Engineer: Which surface of the target does this antibody Fv cover? The target is bacterial large ribosomal subunit protein uL24: MKKTHVKTDDEVVVLAGADKGKRGKVIQVLRNEDRVIVEGIRVQKKHEKKSQLNPQGAIVEREGPIHISNVMLAEKYDAKHGGAEAPAEEAPAEEAVAENAEG

The starting binder is: VH: QVQLVQSGAEVKKPGASVKVSCKASGDEFTSTLMHWVRQAPGQGLEWIGYINPYDGETFYNQKFKNRVTMTRDTSTSTAYMELSRLRSEDTAVYYCARAEHSYMDDDDRDVIWGQGTTLTVSS VL: DIQMTQSPSSLSASVGDRVTITCKASQSLYREDQNYLNWYQQKPGKAPKLLIYAASNLTSGVPSRFSGSGSGTDFTLTISPVQAEDFATYYCQQGNKLPLTFGAGTKLELK

Structure prediction before any mutation:
């Protein structure tokens, strides 16, 4: 099992993409995919497959996965940024959780 | 963890209407269908219909089609079921229910039920 | 509509027994390599609880003494060995076609 810097129910800040700067609770970590599902982030239409409660299928709205390197624990983010709402700095999508060290 | 919390017990006279609410916690309200199921005293389970909270589309069991209206309010994550022209045989516990699924493979592997709302219809 | 015939309507058992409950659908529930059948447990005053989905898959947290089998129109729920907490009413439910329909229930009582 891959270790990750976030867990289900953690509050995170999105670091890149269309939802940059938004906050949300982690719904699920997809460890083998290097993805995370964050409440309210990358909300998209999805065709739900047929199941025992959905015999015909349906179109629903669900959060899509984002790369785990694009989130940071909200506590850690706030500690680095003094809690101010500054324009979020870009983190490269492929770099897992590397701290944005000043340098 | 998703939880469904329903409105309290109701006592109604024949001919009246009732509106039962079902509030979803955990904020995945639009991610799957919301079902309504009832159970008369000492009887089995009877499916009433569903609403898709995303777009508001409904499918009603034909038995109830002329008397049931299902709605939802996405801003409060609350589904509603209204049953009109009540009769004594509508006395039952009314449940809301929805699937719980994994984001990994979209399989519906559990069903989450509300605690039930008791409706008594009597003169 | 798909009719679900559940038997027996009630049965008595002792702790440690093996119990078999059957469910028969008026039309096949097999579609696209899956059987669209659920089993629920319900205790008095409580909402139903899913035990088995897709005929044979245990829901998370359900003890392995519960098992489901069957395909098409004939399905079986087996409890072995029965425990004190298993005395309840059991329902099957088909999800192959709307309207969703349930069996009439099987009440499992302590002998």

Analyst: It covers a loop from K50 to Q56, the following strand through E63, and a patch around I27 and I37. Everything I say about binding rests on computed structures and interface scores, not on measurements. Binder residues carry HC or LC for heavy or light chain, and unprefixed residues are the target's. Numbering is sequential along each chain.

Engineer: What happens in the first round, with HC Y54W and LC N96D?

Analyst: The pair scores below the start, which remains our reference. HC Y54, in CDR-H2, lies against K45, I59, V60 and E61, while LC N96 only grazes P55. The variant cannot be placed reliably, so a poor fit for the larger tryptophan is just one possibility.

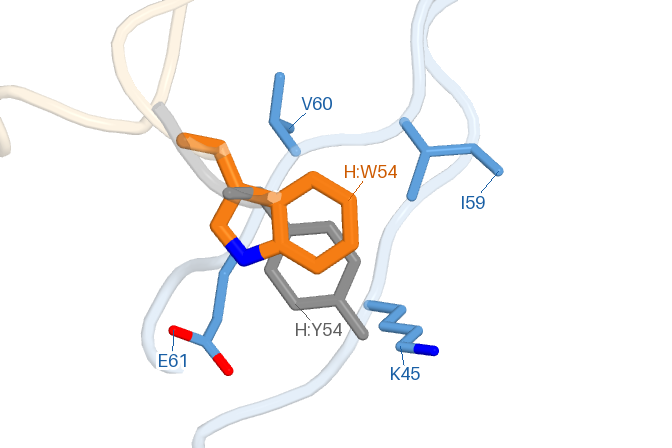
HC Y54W beside K45, I59, V60 and E61, with the old side chain gray, the new one orange and target residues blue. These views use one predicted model apiece and draw its polar contacts as dashes; the text follows the consensus of the predictions, so the two can differ.

Engineer: And LC L37F with LC Q93Y?

Analyst: That is superior by the score and becomes the reference. In CDR-L3, LC Y93 keeps glutamine's hydrogen bond to the Q52 backbone and adds packing against Q52 and L53. LC F37, like the leucine, only brushes Q52. The tyrosine ring may help, but contacts also shift elsewhere: the heavy chain gains packing along the target loop and loses salt bridges to K49 and R62.

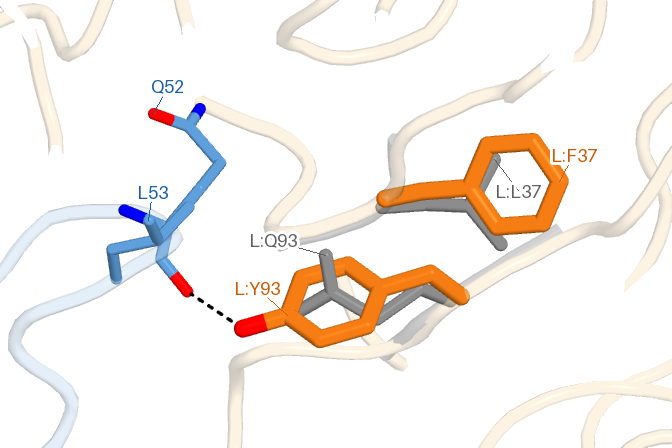
LC Q93Y and LC L37F near target Q52 and L53.

Engineer: How do HC A99I and LC Q34T fare?

Analyst: They are predicted to be harmful and are dropped. In the reference, HC A99 of CDR-H3 rests against L53, and LC Q34 of CDR-L1 hydrogen-bonds to Q52. Isoleucine may crowd the loop, or threonine may fall short of it, but no dependable structure settles this.

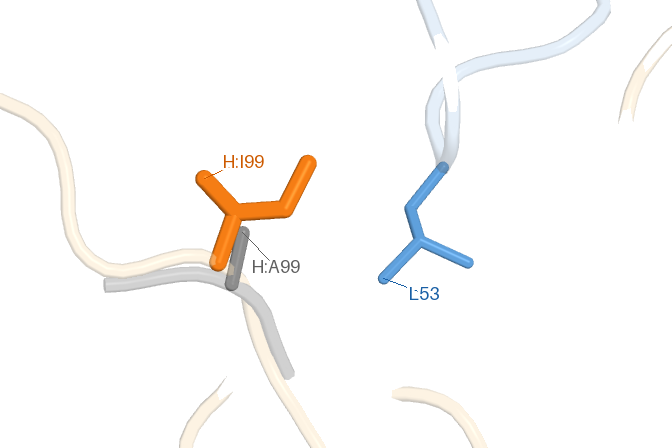
HC A99I beside target L53.

Engineer: What about HC Y50R with HC Y103F?

Analyst: It scores far below the reference. HC Y50 contacts P55, and HC Y103 lies across L30, I37 and P65. One mutation puts a charge beside proline and the other removes a hydroxyl. With the variant's placement uncertain, I cannot divide the blame.

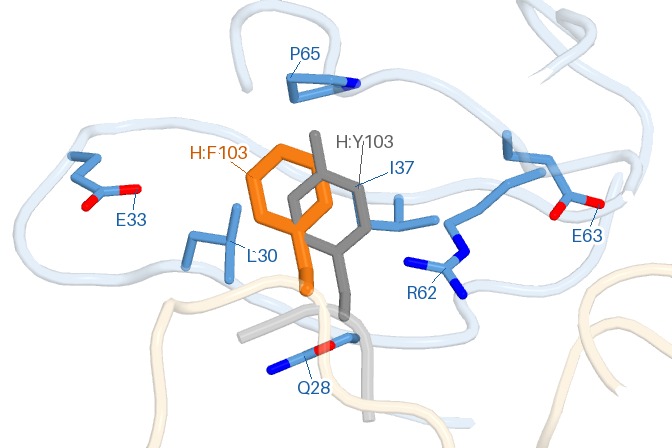
HC Y103F among target residues including L30, I37, E63 and P65.

Engineer: Next come HC F59Y and HC H101Q.

Analyst: They are predicted to be harmless, with no gain, so the reference stays. Either ring at HC 59 meets Q56. Glutamine at HC 101 gives up histidine's hydrogen bond and packing with R62, suggesting that those contacts are dispensable or their loss is offset.

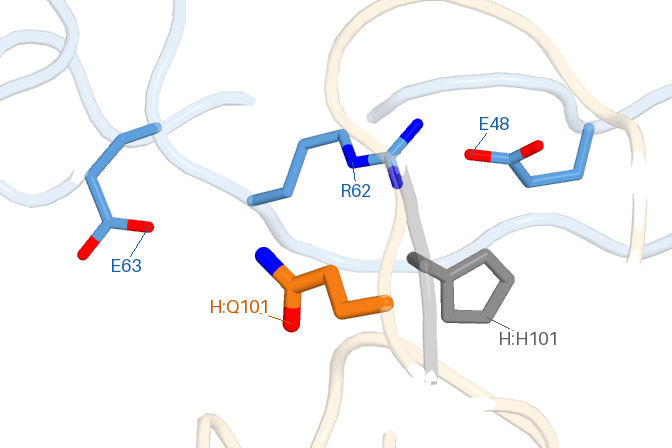
HC H101Q near target E48, R62 and E63.

Engineer: What do HC Y54E and LC G95S do?

Analyst: That variant is expected to be a much weaker binder, and its position is unresolved. Glutamate replaces a ring covering I59, V60 and E61, plausibly losing packing while repelling E61. Serine also adds a side chain where LC G95 skirts the target loop.

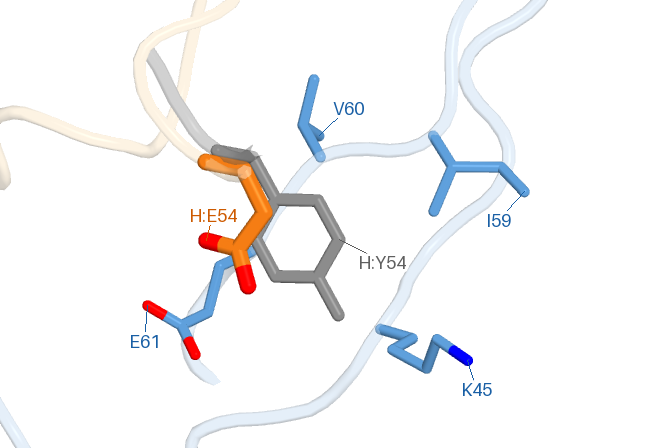
HC Y54E overlaid on the reference pose, with target K45, I59, V60 and E61.

Engineer: And HC S31K with LC G95H?

Analyst: Far inferior by the score. HC S31 lightly contacts V60, E61 and R62, and LC G95 sits at the edge of K50, S51, Q52 and P55. Light contact need not mean room for a large side chain, although without a trustworthy model, crowding is only an inference.

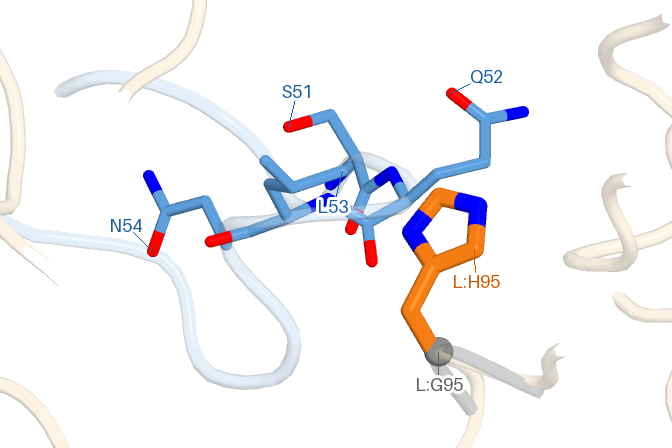
LC G95H overlaid on the reference pose, with target S51 through N54.

Engineer: How about LC N38G with LC A54L?

Analyst: These are predicted to be very harmful. LC N38 sits against Q52, which LC A54 in CDR-L2 just reaches. No clear arrangement emerges for the variant. Glycine may remove support for Q52, or leucine may intrude on it.

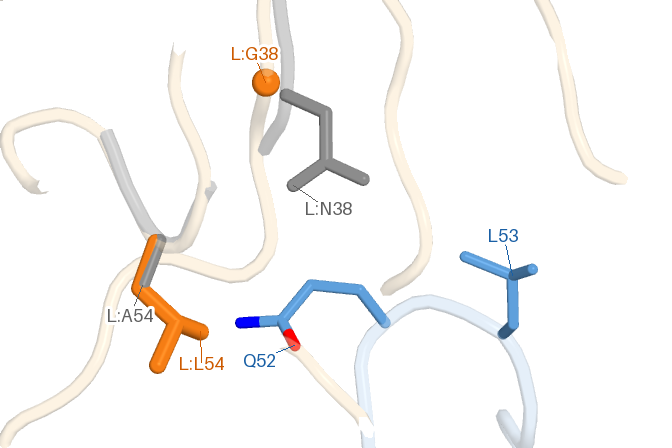
LC N38G and LC A54L overlaid on the reference pose, near target Q52 and L53.

Engineer: What follows from HC L33D and LC Q34S?

Analyst: The design scores far below the reference and has no reliable placement. HC L33 had nestled against N54, and LC Q34 had hydrogen-bonded to Q52. Burying an aspartate is generally costly and serine has less reach, so either could contribute.

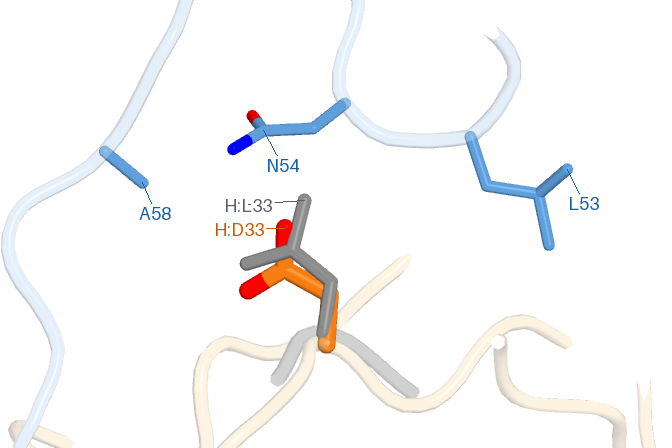
HC L33D overlaid on the reference pose, with target L53, N54 and A58.

Engineer: Suppose two tyrosines become histidines, HC Y50H and LC Y36H?

Analyst: The result is expected to be a far weaker binder. HC Y50 meets P55 and LC Y36 covers K50 and S51, so both sides of the loop are affected. Smaller, more polar rings may cover it poorly, though their contacts cannot be assigned.

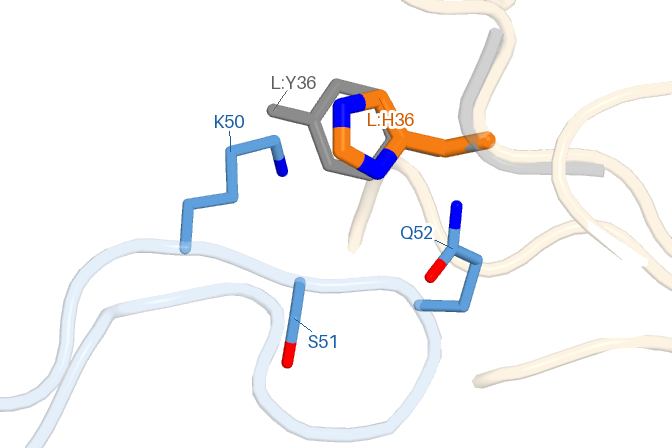
LC Y36H overlaid on the reference pose, beside target K50, S51 and Q52.

Engineer: And HC Y54R with LC F37Y?

Analyst: That is far inferior by the score, with no settled structure. Arginine replaces the ring over I59, V60 and E61, while LC F37 had only a marginal contact with Q52. Tryptophan, glutamate and arginine at HC 54 all appear in losing pairs, which suggests a preference for tyrosine without isolating it.

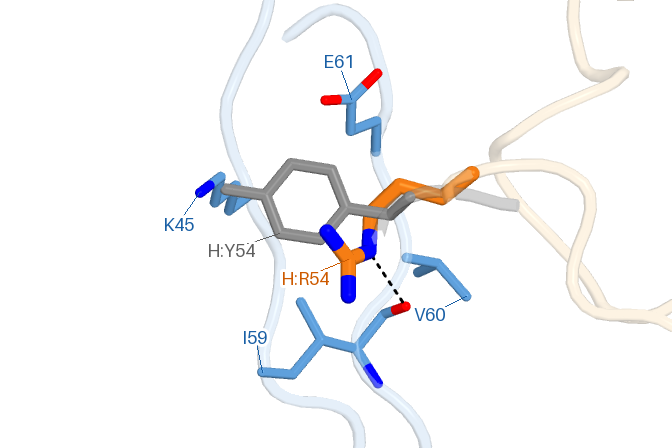
HC Y54R beside target K45, I59, V60 and E61.

Engineer: What about two aspartates, HC M104D and LC R31D?

Analyst: They are predicted to be helpful, and both enter the reference. HC M104 only skimmed Q28, L30 and E33, whereas aspartate hydrogen-bonds to Q28. At LC 31, a positive side chain near K50 becomes a negative one that forms a salt bridge with it. Both look like better polar matches. LC N35 and LC F37 also gain backbone hydrogen bonds to Q52, while CDR-H3 loses some contacts.

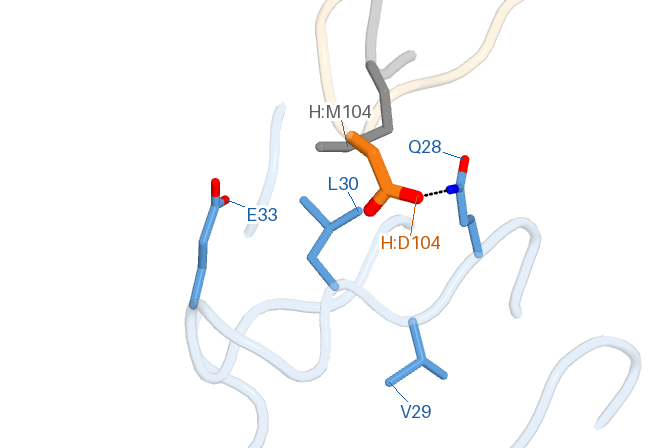
HC M104D near target Q28, V29, L30 and E33.

Engineer: How do HC S31Y and LC L98V compare with that?

Analyst: They score below it and are not kept. HC S31 makes backbone hydrogen bonds with E61 and R62. Tyrosine trades these for broader packing, reaching V43, and a hydrogen bond to E63. LC V98 retains leucine's contacts with P55 and Q56. The backbone bonds may be worth more than the added surface.

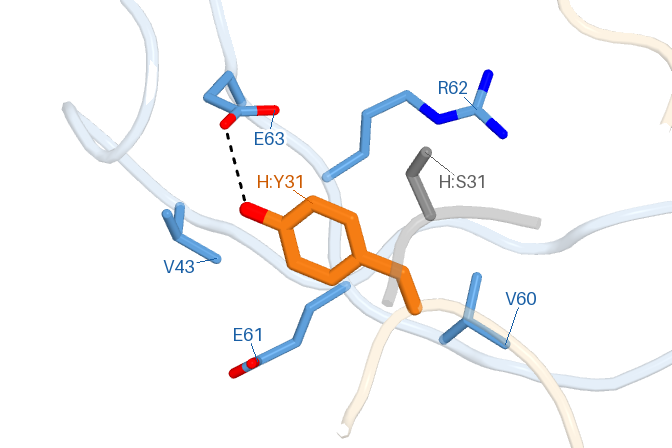
HC S31Y with target V43 and V60 through E63.

Engineer: Then LC N35L with LC Q93Y's tyrosine changed again, as LC Y93M?

Analyst: That scores about level, leaving the reference unchanged. LC 35 bonds to Q52 through the backbone, which leucine preserves. Methionine loses tyrosine's hydrogen bond to Q52, and LC Q34 loses its own. New heavy-chain contacts, including a salt bridge from HC D106 to K46, may compensate.

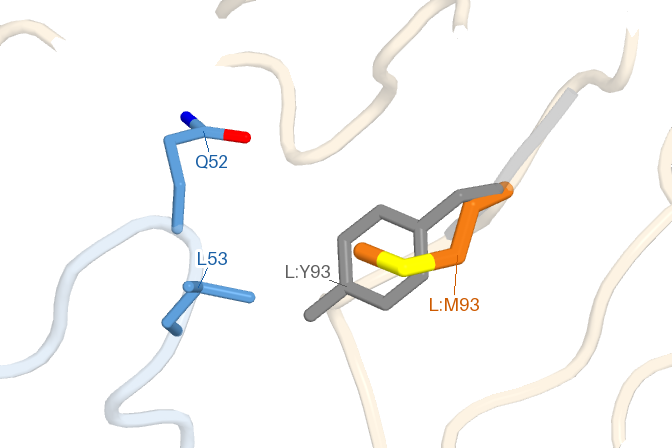
LC Y93M beside target Q52 and L53.

Engineer: What comes of HC N52W and LC Q34Y?

Analyst: They are predicted to be severely harmful. HC N52 hydrogen-bonds to the I59 backbone, and LC Q34 to target Q52. Bulky rings may not fit where those amides sit, but the modelled complex is too uncertain to show it.

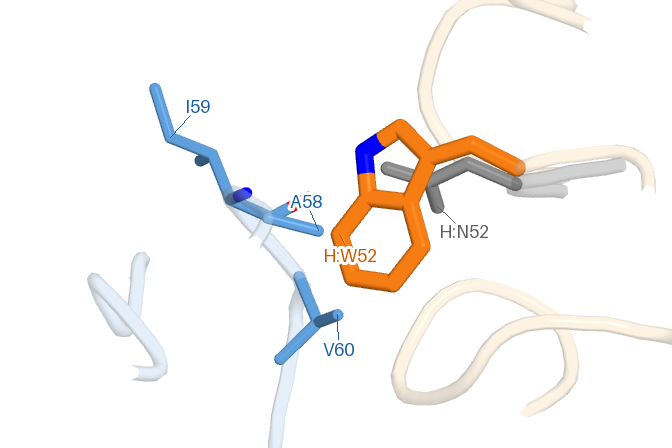
HC N52W overlaid on the reference pose, near target A58, I59 and V60.

Engineer: And HC T32R with HC Y50L?

Analyst: The pair is predicted to be harmless, but is not carried forward. HC T32 hardly engages the target, while arginine forms a salt bridge with E48 and also approaches the positive R62. Leucine loses the P55 contact, so a ring at HC 50 seems unnecessary in this combination.

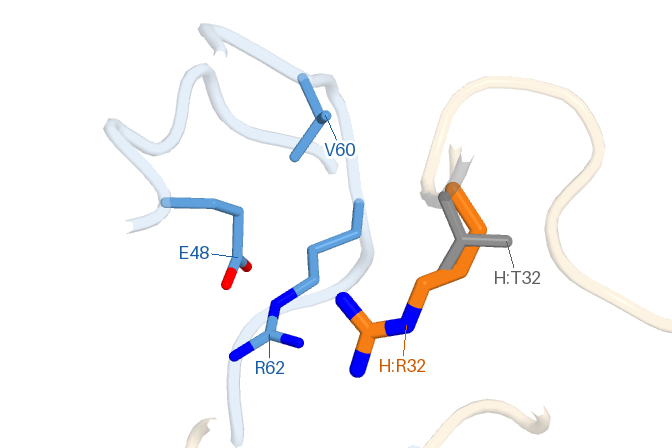
HC T32R near target E48, V60 and R62.

Engineer: What about HC G26R and HC T30H, both in CDR-H1?

Analyst: They score about the same as the reference, which stands. Where glycine scarcely reached E39, arginine forms salt bridges with E11 and E39. Histidine keeps the backbone pairing with E61 and swaps threonine's other hydrogen bond there for one to E63. The contacts do not explain the lack of gain.

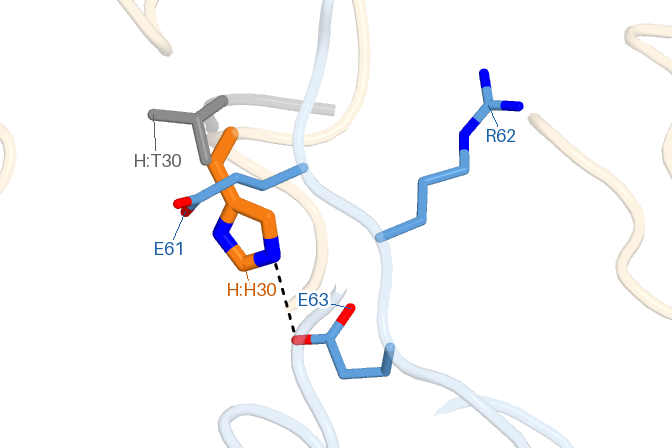
HC T30H beside target E61, R62 and E63.

Engineer: And HC E28S with HC T30N?

Analyst: This is expected to be a stronger binder and becomes the reference. Serine exchanges glutamate's contact with I27 for a hydrogen bond to E63, and asparagine keeps threonine's bonds to E61. HC D27 also no longer sits close to E39. Less repulsion near this acidic surface may help, although that same contact vanishes in rounds that bring no gain.

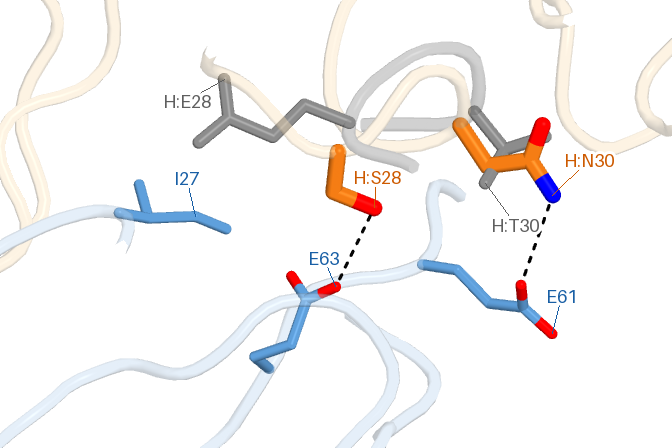
HC T30N and HC E28S with target I27, E61 and E63.

Engineer: Which design ranks highest overall?

Analyst: That one, carrying HC E28S, HC T30N, HC M104D, LC R31D, LC L37F and LC Q93Y. It scores far above the start, with moderate confidence in its predicted interface. Its sequence is: VH: QVQLVQSGAEVKKPGASVKVSCKASGDSFNSTLMHWVRQAPGQGLEWIGYINPYDGETFYNQKFKNRVTMTRDTSTSTAYMELSRLRSEDTAVYYCARAEHSYDDDDDRDVIWGQGTTLTVSS VL: DIQMTQSPSSLSASVGDRVTITCKASQSLYDEDQNYFNWYQQKPGKAPKLLIYAASNLTSGVPSRFSGSGSGTDFTLTISPVQAEDFATYYCYQGNKLPLTFGAGTKLELK

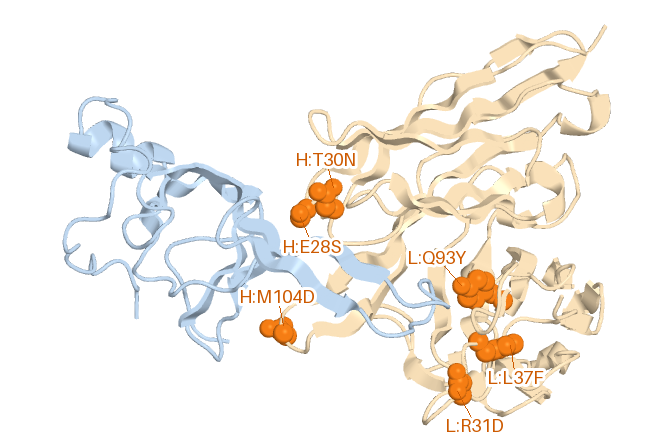
The final complex, with the target pale blue, the binder pale orange and side chains that differ from the start as orange spheres.

Engineer: So what does this target want from a binder?

Analyst: The predictions favor holding both the loop and the following strand. Around target Q52 and L53, that means backbone hydrogen bonds and rings such as LC Y36, LC Y93 and HC H35, although methionine is tolerated at LC 93. Leucines at HC 33, LC 98 and LC 100 cover N54 through Q56. Along the strand, they favor tyrosine at HC 54 and small polar residues at HC 28, 30, 31 and 52. Aspartates suit LC 31, facing K50, and HC 104, facing Q28.

They argue against charge at HC 33 or HC 54, and against added bulk at HC 31, HC 52, HC 99 or LC 95. Extra salt bridges do not guarantee a predicted gain. Because every mutation comes paired with another, each single-position preference remains an inference.